The target is a fascin domain-containing protein from a fungus of the order Xylariales. Its binding site is rich in aromatic side chains and is assembled from loops, neighboring strands and a helix near the N-terminus. The binder is a 113-residue nanobody. All structures and outcomes described here come from computation, not from experiment.

Target sequence: MDNPWENEDNASIASPDTAAVYTPIHTTEQHVPSRDDPSGARDSVGSAPVPGGTYMIRHQASGNMLSLEQGQLKLRSSPQSGNHWNCIQNHGYFGFIETVSGNFLGRDGNYGFRAEARLHLLREWFIVTRAGDEGYHLQSPHWFSLRWVGIGEDGQTLIDVASIDHAALWKFVEL

Starting nanobody: DVQLVESGGGLVQPGGSLRLSCAASESILSLFVMAWYRQGPGEQRELVAVIFPEGDTKYADSVKGRFTISRDNAKNMVYLLMSNLRPEDTAVYYCNRLFLGPWGQGTQVTVSS

Backbone model:
């Protein structure tokens, strides 16, 4: 019954940036097929998340875990709770649900991220792309472009970045 | 996995029209956000038109008013009707689910004298 496109970004994206109506610095190739030797590379970088699985989502550079604490989405070194994420996939797009709250990871509409949504709509869509042997990138659709999930200056918050050079690398640690 | 095959390209004069087709191997196109892209000589692939499961459409400014994306779910087809074609519309045109790969061979559109 609900139209998944109706409530979010439609009104706010109706007028795309005129200088960048189509500015895909990033290629449109979303999920690059794994180039792993089945016996080797899987151990060092792990596998892409599998729909139905539950994962901790680890920021590779810091070792910190993506956590939802008291409604706040942060990277934590020793999270007490809020760091388990159910992976789903709808229409080819990944979604991540924090297991205690039932909230979807998603864009907050202000170049950041939150976990407050109950549905898997455009803001809660993710594309998971292997970055060689370094881990995975997470990308979030923004109408005609993709942006990456990055880390803010505080080292704790997630931000939406336009360049792969500023994108965070992630590992999905299966429970 | 859904396989998508583009067709309908060709040589056309400026101001002409052409209809591109995108055939799917499975009957699930109605669930996806479908898109047409194009890649001109020496250029990066760019998004041209998008059609959502509920029928809403969005277009790049360069083609707005001239191109129409549509779908026929019964035939597992997505179309791009191109009108008032210009030389700068010359490109290989690709169909895919929005932001998902992999890419097919595409279909060449050439707008020339």
């Amino acid at each position: 019954m609900d139209n998944p496109w109706e409530n979010e970004d439609n009104a706010s994206i109706a007028s795309p940036d005129t200088a960048a109506v189509y500015t895909p610095i990033h290629t449109t190739e979303q999920h690059v097929p794994s180039r792993d030797d089945p016996s080797g590379a899987r151990d060092s970088v792990g596998s892409a998340p599998v729909p139905g699985g539950t994962y901790m989502i680890r920021h590779q550079a810091s070792g910190n875990m993506l956590s939802l604490e008291q409604g706040q989405l942060k990277l934590r070194s020793s999270p007490q709770s809020g760091n388990h994420w159910n992976c789903i996939q709808n229409h080819g797009y990944f979604g991540f649900i924090e297991t205690v709250s039932g909230n979807f990871l998603g864009r907050d509409g202000n170049y950041g991220f939150r976990a407050e949504a109950r549905l898997h709509l455009l803001r809660e869509w993710f594309i998971v792309t292997r970055a060689g042997d370094e881990g995975y990138h997470l990308q979030s659709p923004h109408w005609f472009s993709l942006r990456w999930v990055g880390i803010g200056e505080d080292g704790q918050t997630l931000i939406d970045v336009a360049s792969i050079d500023h994108a965070a690398l992630w590992k999905f640690v299966e429970l | 996995d859904v396989q998508l095959v583009e067709s309908g390209g060709g040589l056309v004069q400026p101001g002409g029209s052409l209809r591109l087709s995108c055939a799917a191997s499975e009957s699930i196109l109605s669930l996806f956000v479908m898109a047409w892209y194009r890649q001109g000589p020496g250029e990066q692939r760019e998004l041209v038109a998008v059609i959502f499961p509920e029928g809403d459409t969005k277009y790049a400014d360069s083609v707005k008013g001239r191109f129409t994306i549509s779908r026929d779910n019964a035939k597992n087809m997505v179309y791009l009707l191109m009108s008032n074609l210009r030389p700068e519309d010359t490109a290989v045109y690709y169909c895919n689910r929005l932001f998902l790969g992999p890419w097919g061979q595409g279909t060449q559109v050439t707008v020339s004298s």

Residues are numbered sequentially along each chain, not by an antibody scheme. At the start, the nanobody's CDR1 meets target His91 and Trp125, while CDR2 and the framework cover target Trp5, Trp143 and Phe144. CDR3 lies against target Gly92 and Tyr93, with its Phe99 among target Ile127, Pro141, Phe144, Ser145 and Leu146. Every replacement is in the nanobody, and each mutant is built on and compared with the running best, initially the starting design.

We begin with Leu31Phe + Leu98Asn. Leu31 in CDR1 makes a backbone hydrogen bond to target His91, and Leu98 in CDR3 makes one to target Tyr93. The predicted effect is strongly negative. The mutant has no reliable pose, so its contacts cannot tell us which replacement is responsible.

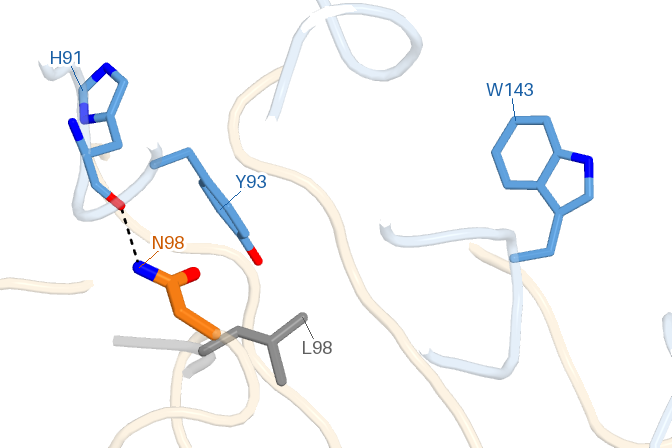
Leu98Asn near target His91, Tyr93 and Trp143, with the old side chain gray, the new one orange and target residues blue. In every panel, a dashed line is a polar contact in that particular model; only those that persist from model to model count as bonds in the text.

Leu31Thr + Leu98Ile puts beta-branched side chains at the same two hydrogen-bonding positions. This mutant ranks lower, and its placement is uncertain. Branching next to the main chain restricts its conformation, which might disturb those bonds.

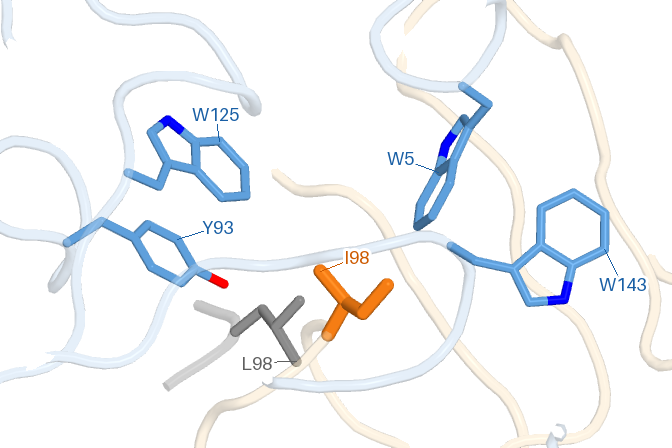
Leu98Ile with target Trp5, Tyr93, Trp125 and Trp143.

Leu98Ile + Leu100Lys changes both the residue bonded to target Tyr93 and the CDR3 leucine resting on target Gly92 and Tyr93. The pair is predicted to be highly deleterious. No dependable pose emerges, though a charge plausibly suits that surface poorly.

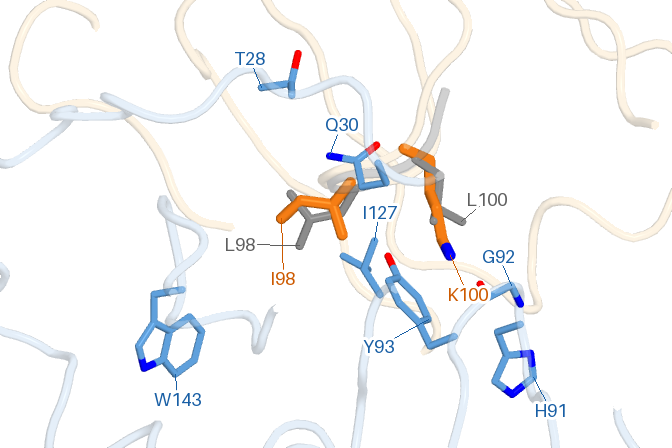
Leu98Ile + Leu100Lys near target His91, Gly92, Tyr93 and Ile127.

In Arg97Leu + Leu98Gln, CDR3 gives up an arginine that grazes target Tyr93 and the leucine bonded to it. The modelled interaction gets weaker. Again the binding mode is unresolved, and Leu98 is the common thread so far.

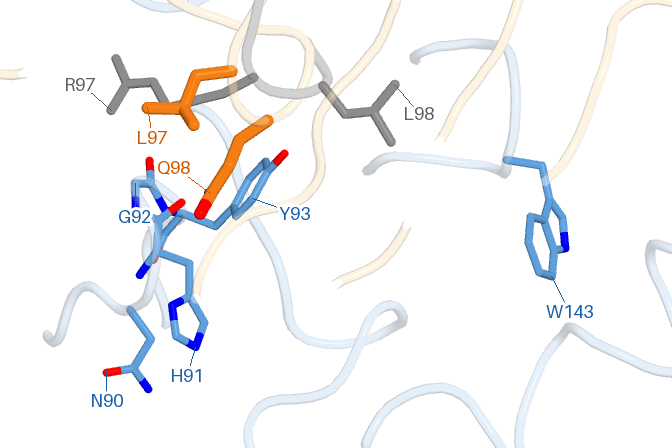
Arg97Leu + Leu98Gln beside target Asn90, His91, Gly92 and Tyr93.

Leu31Phe + Phe52Pro alters the CDR1 residue bonded to target His91 and a CDR2 ring that lies on target Trp5. It is predicted to stabilize the complex greatly and becomes the running best. In a shifted pose, Phe31 keeps the backbone bond and also packs against target His91, while nanobody Pro52, Val50 and Leu98 all gain contact with target Trp143. A compact proline may let CDR2 settle onto that indole, although the credit belongs to the pair. Notice that Leu31Phe fared very differently alongside Leu98Asn.

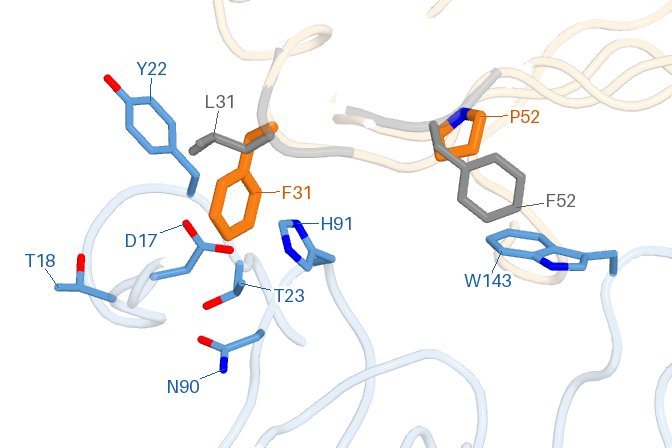
Leu31Phe + Phe52Pro with target His91 and Trp143 among the surrounding residues.

Val50Ile + Lys58Asn concerns two CDR2 residues that both lean on target Trp143 and Phe144. The predicted effect is negative. The pose moves, and Ile50 keeps both contacts, but Asn58 retains only target Phe144, probably because it is too short to span both rings. New contacts from nanobody Leu47 and Phe99 to target Tyr22 evidently do not compensate.

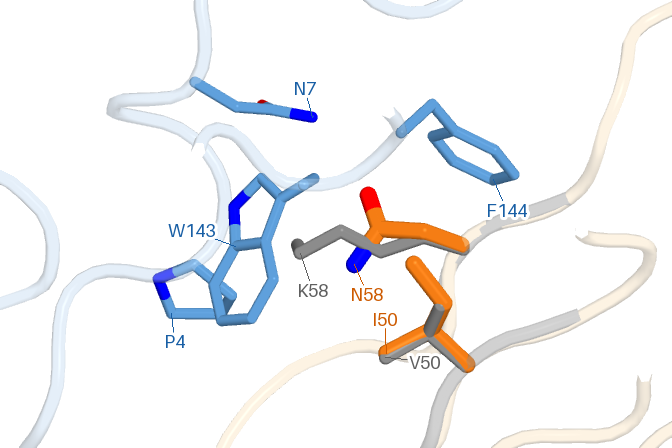
Val50Ile + Lys58Asn beside target Trp143 and Phe144.

Next comes Leu98Pro + Pro102Leu in CDR3. Leu98 now touches target Trp143 as well as bonding to target Tyr93, whereas Pro102 has no lasting contact. The mutant ranks far lower and cannot be placed with confidence. Moving a proline may reshape the loop.

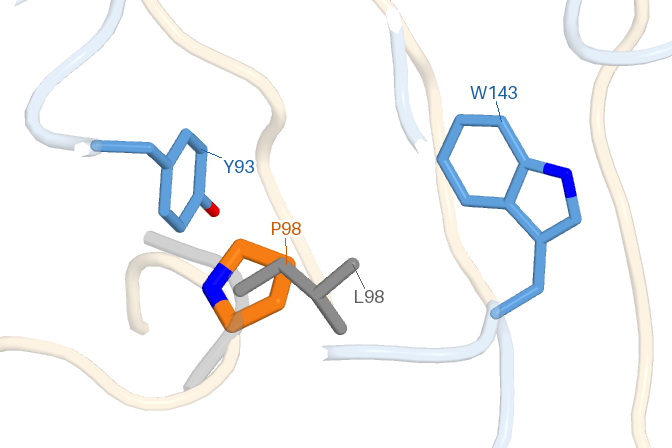
Leu98Pro near target Tyr93 and Trp143.

Phe31Leu + Leu98Arg removes the ring on target His91 and the leucine between target Tyr93 and Trp143. The modelled interaction gets much weaker. Without a trustworthy pose, we can only suspect a cost from both the lost ring and the added charge.

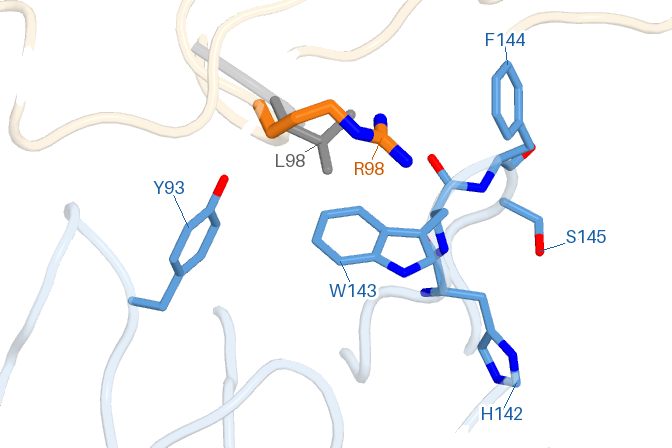
Leu98Arg with target Tyr93, His142, Trp143, Phe144 and Ser145.

Glu54Ile + Lys58Tyr changes a CDR2 residue with no regular partner and the lysine lying across target Trp143 and Phe144. This is predicted to destabilize the complex severely. No clear pose results, but a rigid ring may fit poorly where a flexible chain lay.

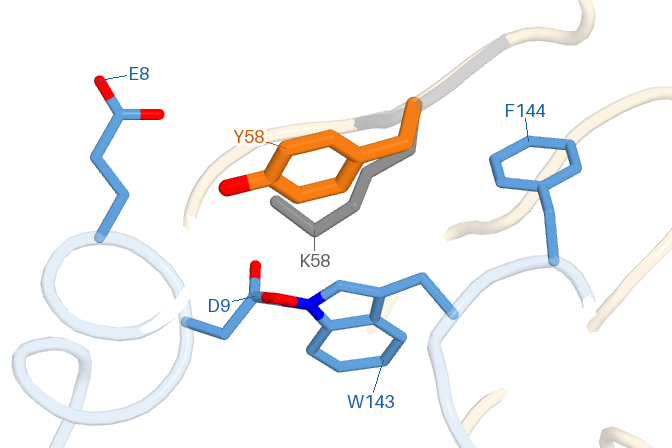
Lys58Tyr near target Glu8, Asp9, Trp143 and Phe144.

Leu100Trp + Pro102Asn enlarges the leucine that sits on target Gly92, Tyr93 and Ile127, and replaces the noncontacting proline. The mutant is predicted to be strongly deleterious. The nanobody shifts, leaving Trp100 merely brushing target Ala19, Tyr22 and Pro24, and Asn102 without a partner. Its Phe31 loses packing on target His91, and its Phe99 leaves target Trp143 and Phe144. Tryptophan is probably too bulky for the leucine's place.

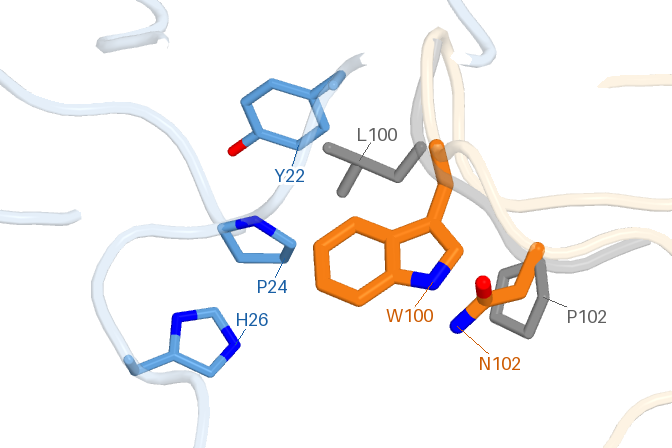
Leu100Trp + Pro102Asn with target Tyr22, Pro24 and His26.

Lys58Phe + Pro102Tyr introduces rings at the lysine on target Trp143 and Phe144 and at the same free proline. It ranks much lower. In the altered pose, Tyr102 finds no steady partner, and Phe58 touches target Pro4, Trp5 and Phe144. Nanobody positions 50, 52 and 58 all lose target Trp143, and Val33 loses target Trp125. Fresh contacts elsewhere seem a poor exchange for these.

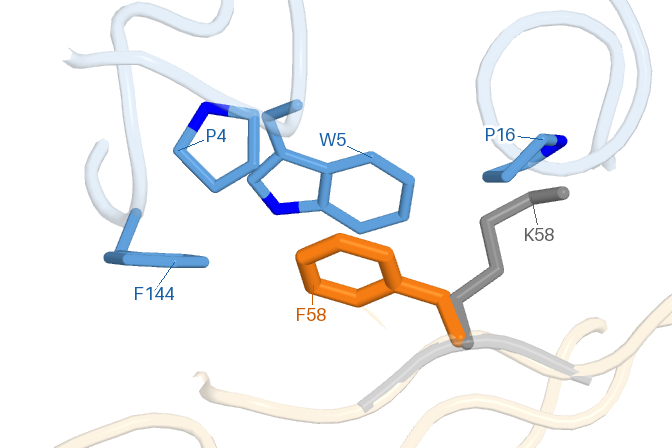
Lys58Phe beside target Pro4, Trp5, Pro16 and Phe144.

In Val33Tyr + Pro52Asp, the outgoing CDR1 valine touches target Trp125 and the proline touches target Trp143. The modelled interaction weakens. Tyr33 reaches target Leu122, Trp125 and Trp143, and Asp52 stays on that last ring, but the pose shifts and nanobody Phe99 loses it. Crowding, or a carboxylate against an indole face, could be the cost.

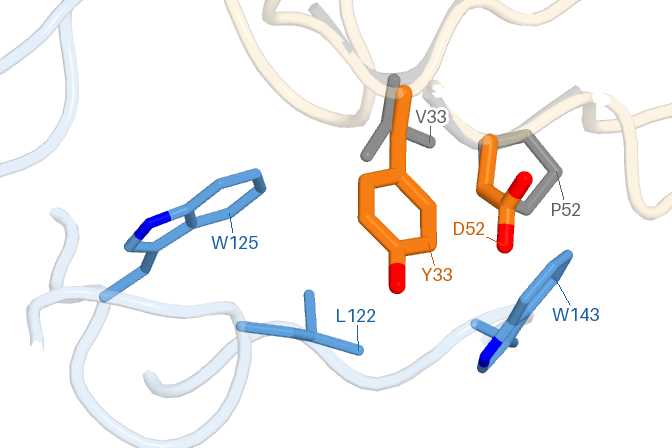
Val33Tyr + Pro52Asp with target Leu122, Trp125 and Trp143.

Val50Thr + Glu54Gln changes the valine on target Trp143 and Phe144, along with the unpartnered glutamate. The predicted effect is large and negative. Gln54 remains free, while Thr50 holds only target Phe144, and nanobody Leu98 and Phe99 also slip off target Trp143 as the pose changes. Threonine resembles valine in shape, so its polarity is the likely problem.

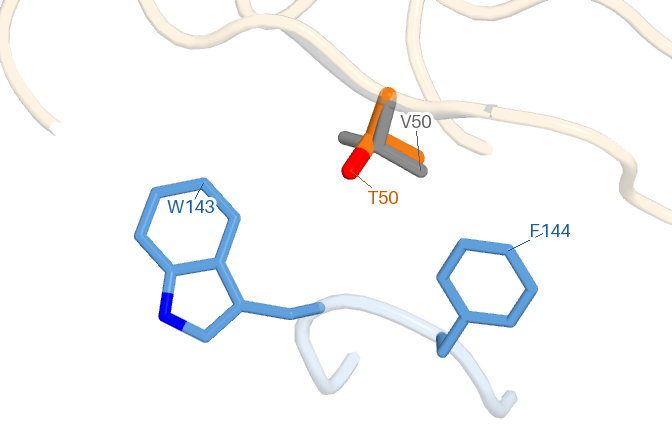
Val50Thr beside target Trp143 and Phe144.

Glu54Met + Lys58Arg revisits the free glutamate and the lysine on target Trp143 and Phe144. The pair is predicted to be neutral, so the running best stands. Despite a shift in pose, Arg58 covers both rings, suggesting that another long, flexible, positive side chain can serve. Met54 gains packing and a backbone hydrogen bond with target Asn3, without net benefit.

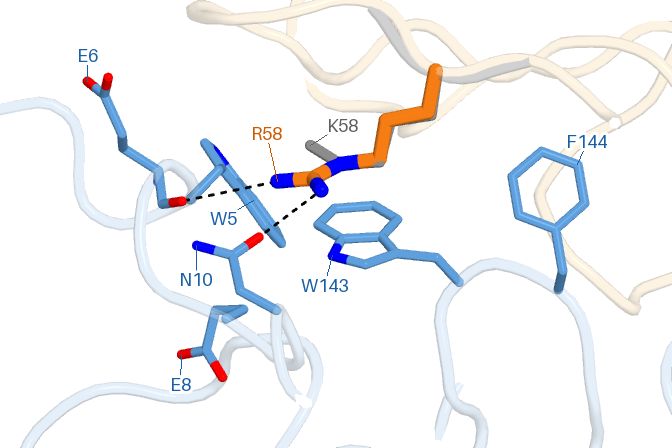
Lys58Arg with target Trp5, Glu6, Trp143 and Phe144.

Phe32Thr + Asp56Asn replaces a CDR1 ring resting on target His91 and a CDR2 aspartate with no stable contact. It is predicted to be beneficial and is carried forward. The pose adjusts, with Thr32 lightly touching target His91, Tyr93 and Trp125, and Asn56 packing and hydrogen bonding with target Glu6. Nanobody Arg97 gains a bond to the backbone of target His91, although Leu98 leaves target Trp143. Removing a negative charge may ease the approach to the glutamate, and the smaller threonine may make room for the arginine.

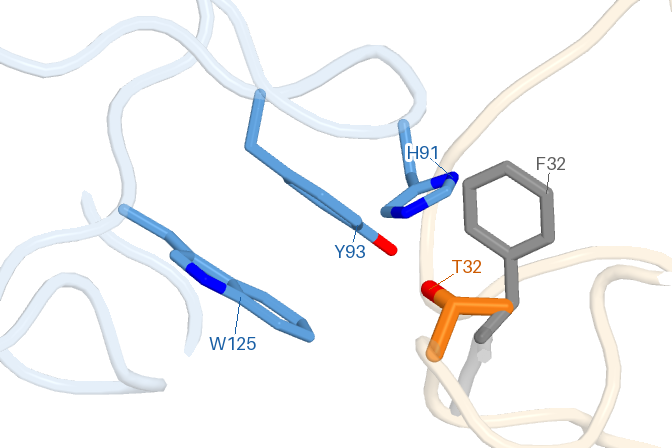
Phe32Thr near target His91, Tyr93 and Trp125.

Leu29Ile + Tyr59Phe involves a CDR1 leucine with no persistent contact and a CDR2 tyrosine that skims target Phe144. The modelled interaction gets stronger, making this the running best. Ile29 and Phe59 behave just like their predecessors, so the contacts do not explain the gain.

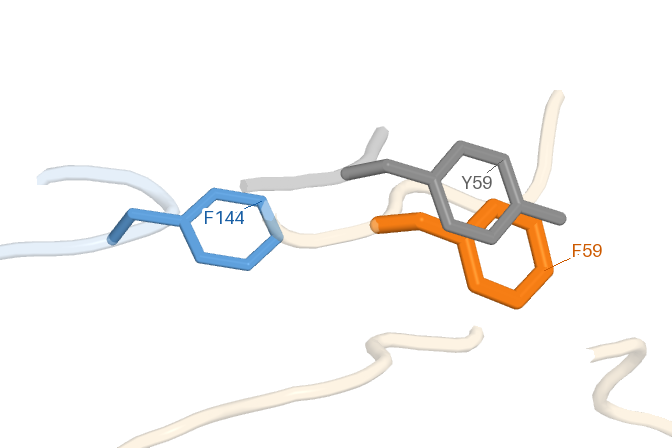
Tyr59Phe beside target Phe144.

Phe31Leu + Pro52Asn changes the ring on target His91 and the proline, which now touches target Trp5 and Trp143. The mutant is predicted to destabilize the complex substantially. Both new residues keep those partners, but nanobody Thr32 loses its packing on target His91, and Val33 loses its packing on target Trp143. The phenylalanine and proline may help hold their neighbors in place.

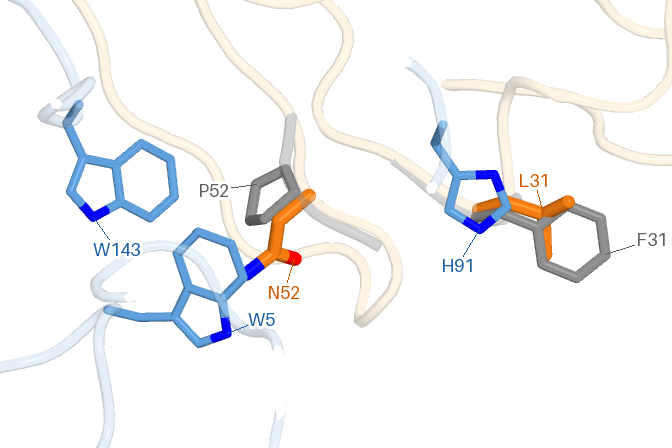
Phe31Leu + Pro52Asn with target Trp5, His91 and Trp143.

Phe31Leu + Leu98Pro removes the same ring from target His91 and replaces the leucine bonded to target Tyr93. It ranks lower. Both contacts survive, and the nanobody even gains a Glu54 backbone bond to target Asn3 and packing of Tyr37 and Phe99 on target Tyr22. The contacts give no clear reason for the decline.

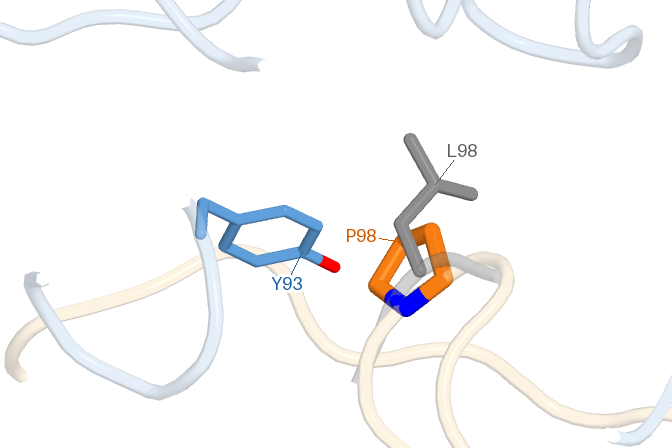
Leu98Pro beside target Tyr93.

The best design overall therefore carries Leu29Ile + Leu31Phe + Phe32Thr + Phe52Pro + Asp56Asn + Tyr59Phe. It ranks far higher than the start, and its interface is predicted with confidence.

Final nanobody: DVQLVESGGGLVQPGGSLRLSCAASESIISFTVMAWYRQGPGEQRELVAVIPPEGNTKFADSVKGRFTISRDNAKNMVYLLMSNLRPEDTAVYYCNRLFLGPWGQGTQVTVSS

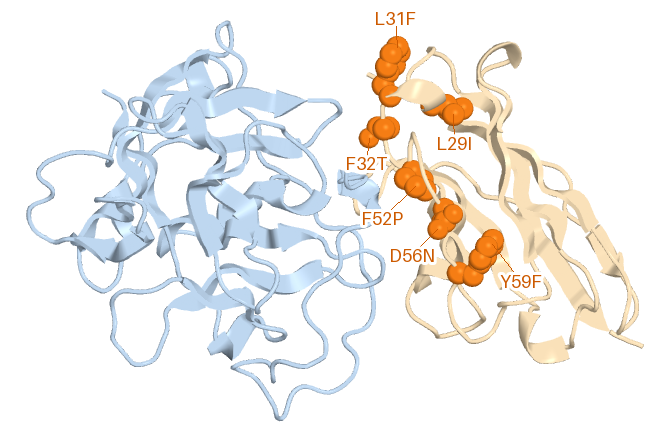
The whole final complex, with the target pale blue, the nanobody pale orange and side chains that differ from the start as orange spheres.

What does this target want? Because replacements came in pairs, single-position preferences remain inferences. Above all, the predictions favor close, largely nonpolar packing around target Trp143 and Phe144. The nanobody supplies it through compact Val33, Val50 and Pro52, a long Lys58 or Arg58, and the never-varied Leu47 and Phe99. Around target His91 and Tyr93, they favor an aromatic Phe31, a small Thr32, hydrogen bonds from Arg97 and the Leu98 backbone, and a medium-sized hydrophobic Leu100. A neutral Asn56 appears to suit target Glu6.

The predictions disfavor replacing nanobody Leu98, since every such mutant ranks lower, and returning position 31 to leucine. They also argue against polar residues at 50 and 52, rings or a short side chain at 58, and extra bulk or charge at 100. New contacts at the rim of the site do not appear to make up for losing those at its aromatic center.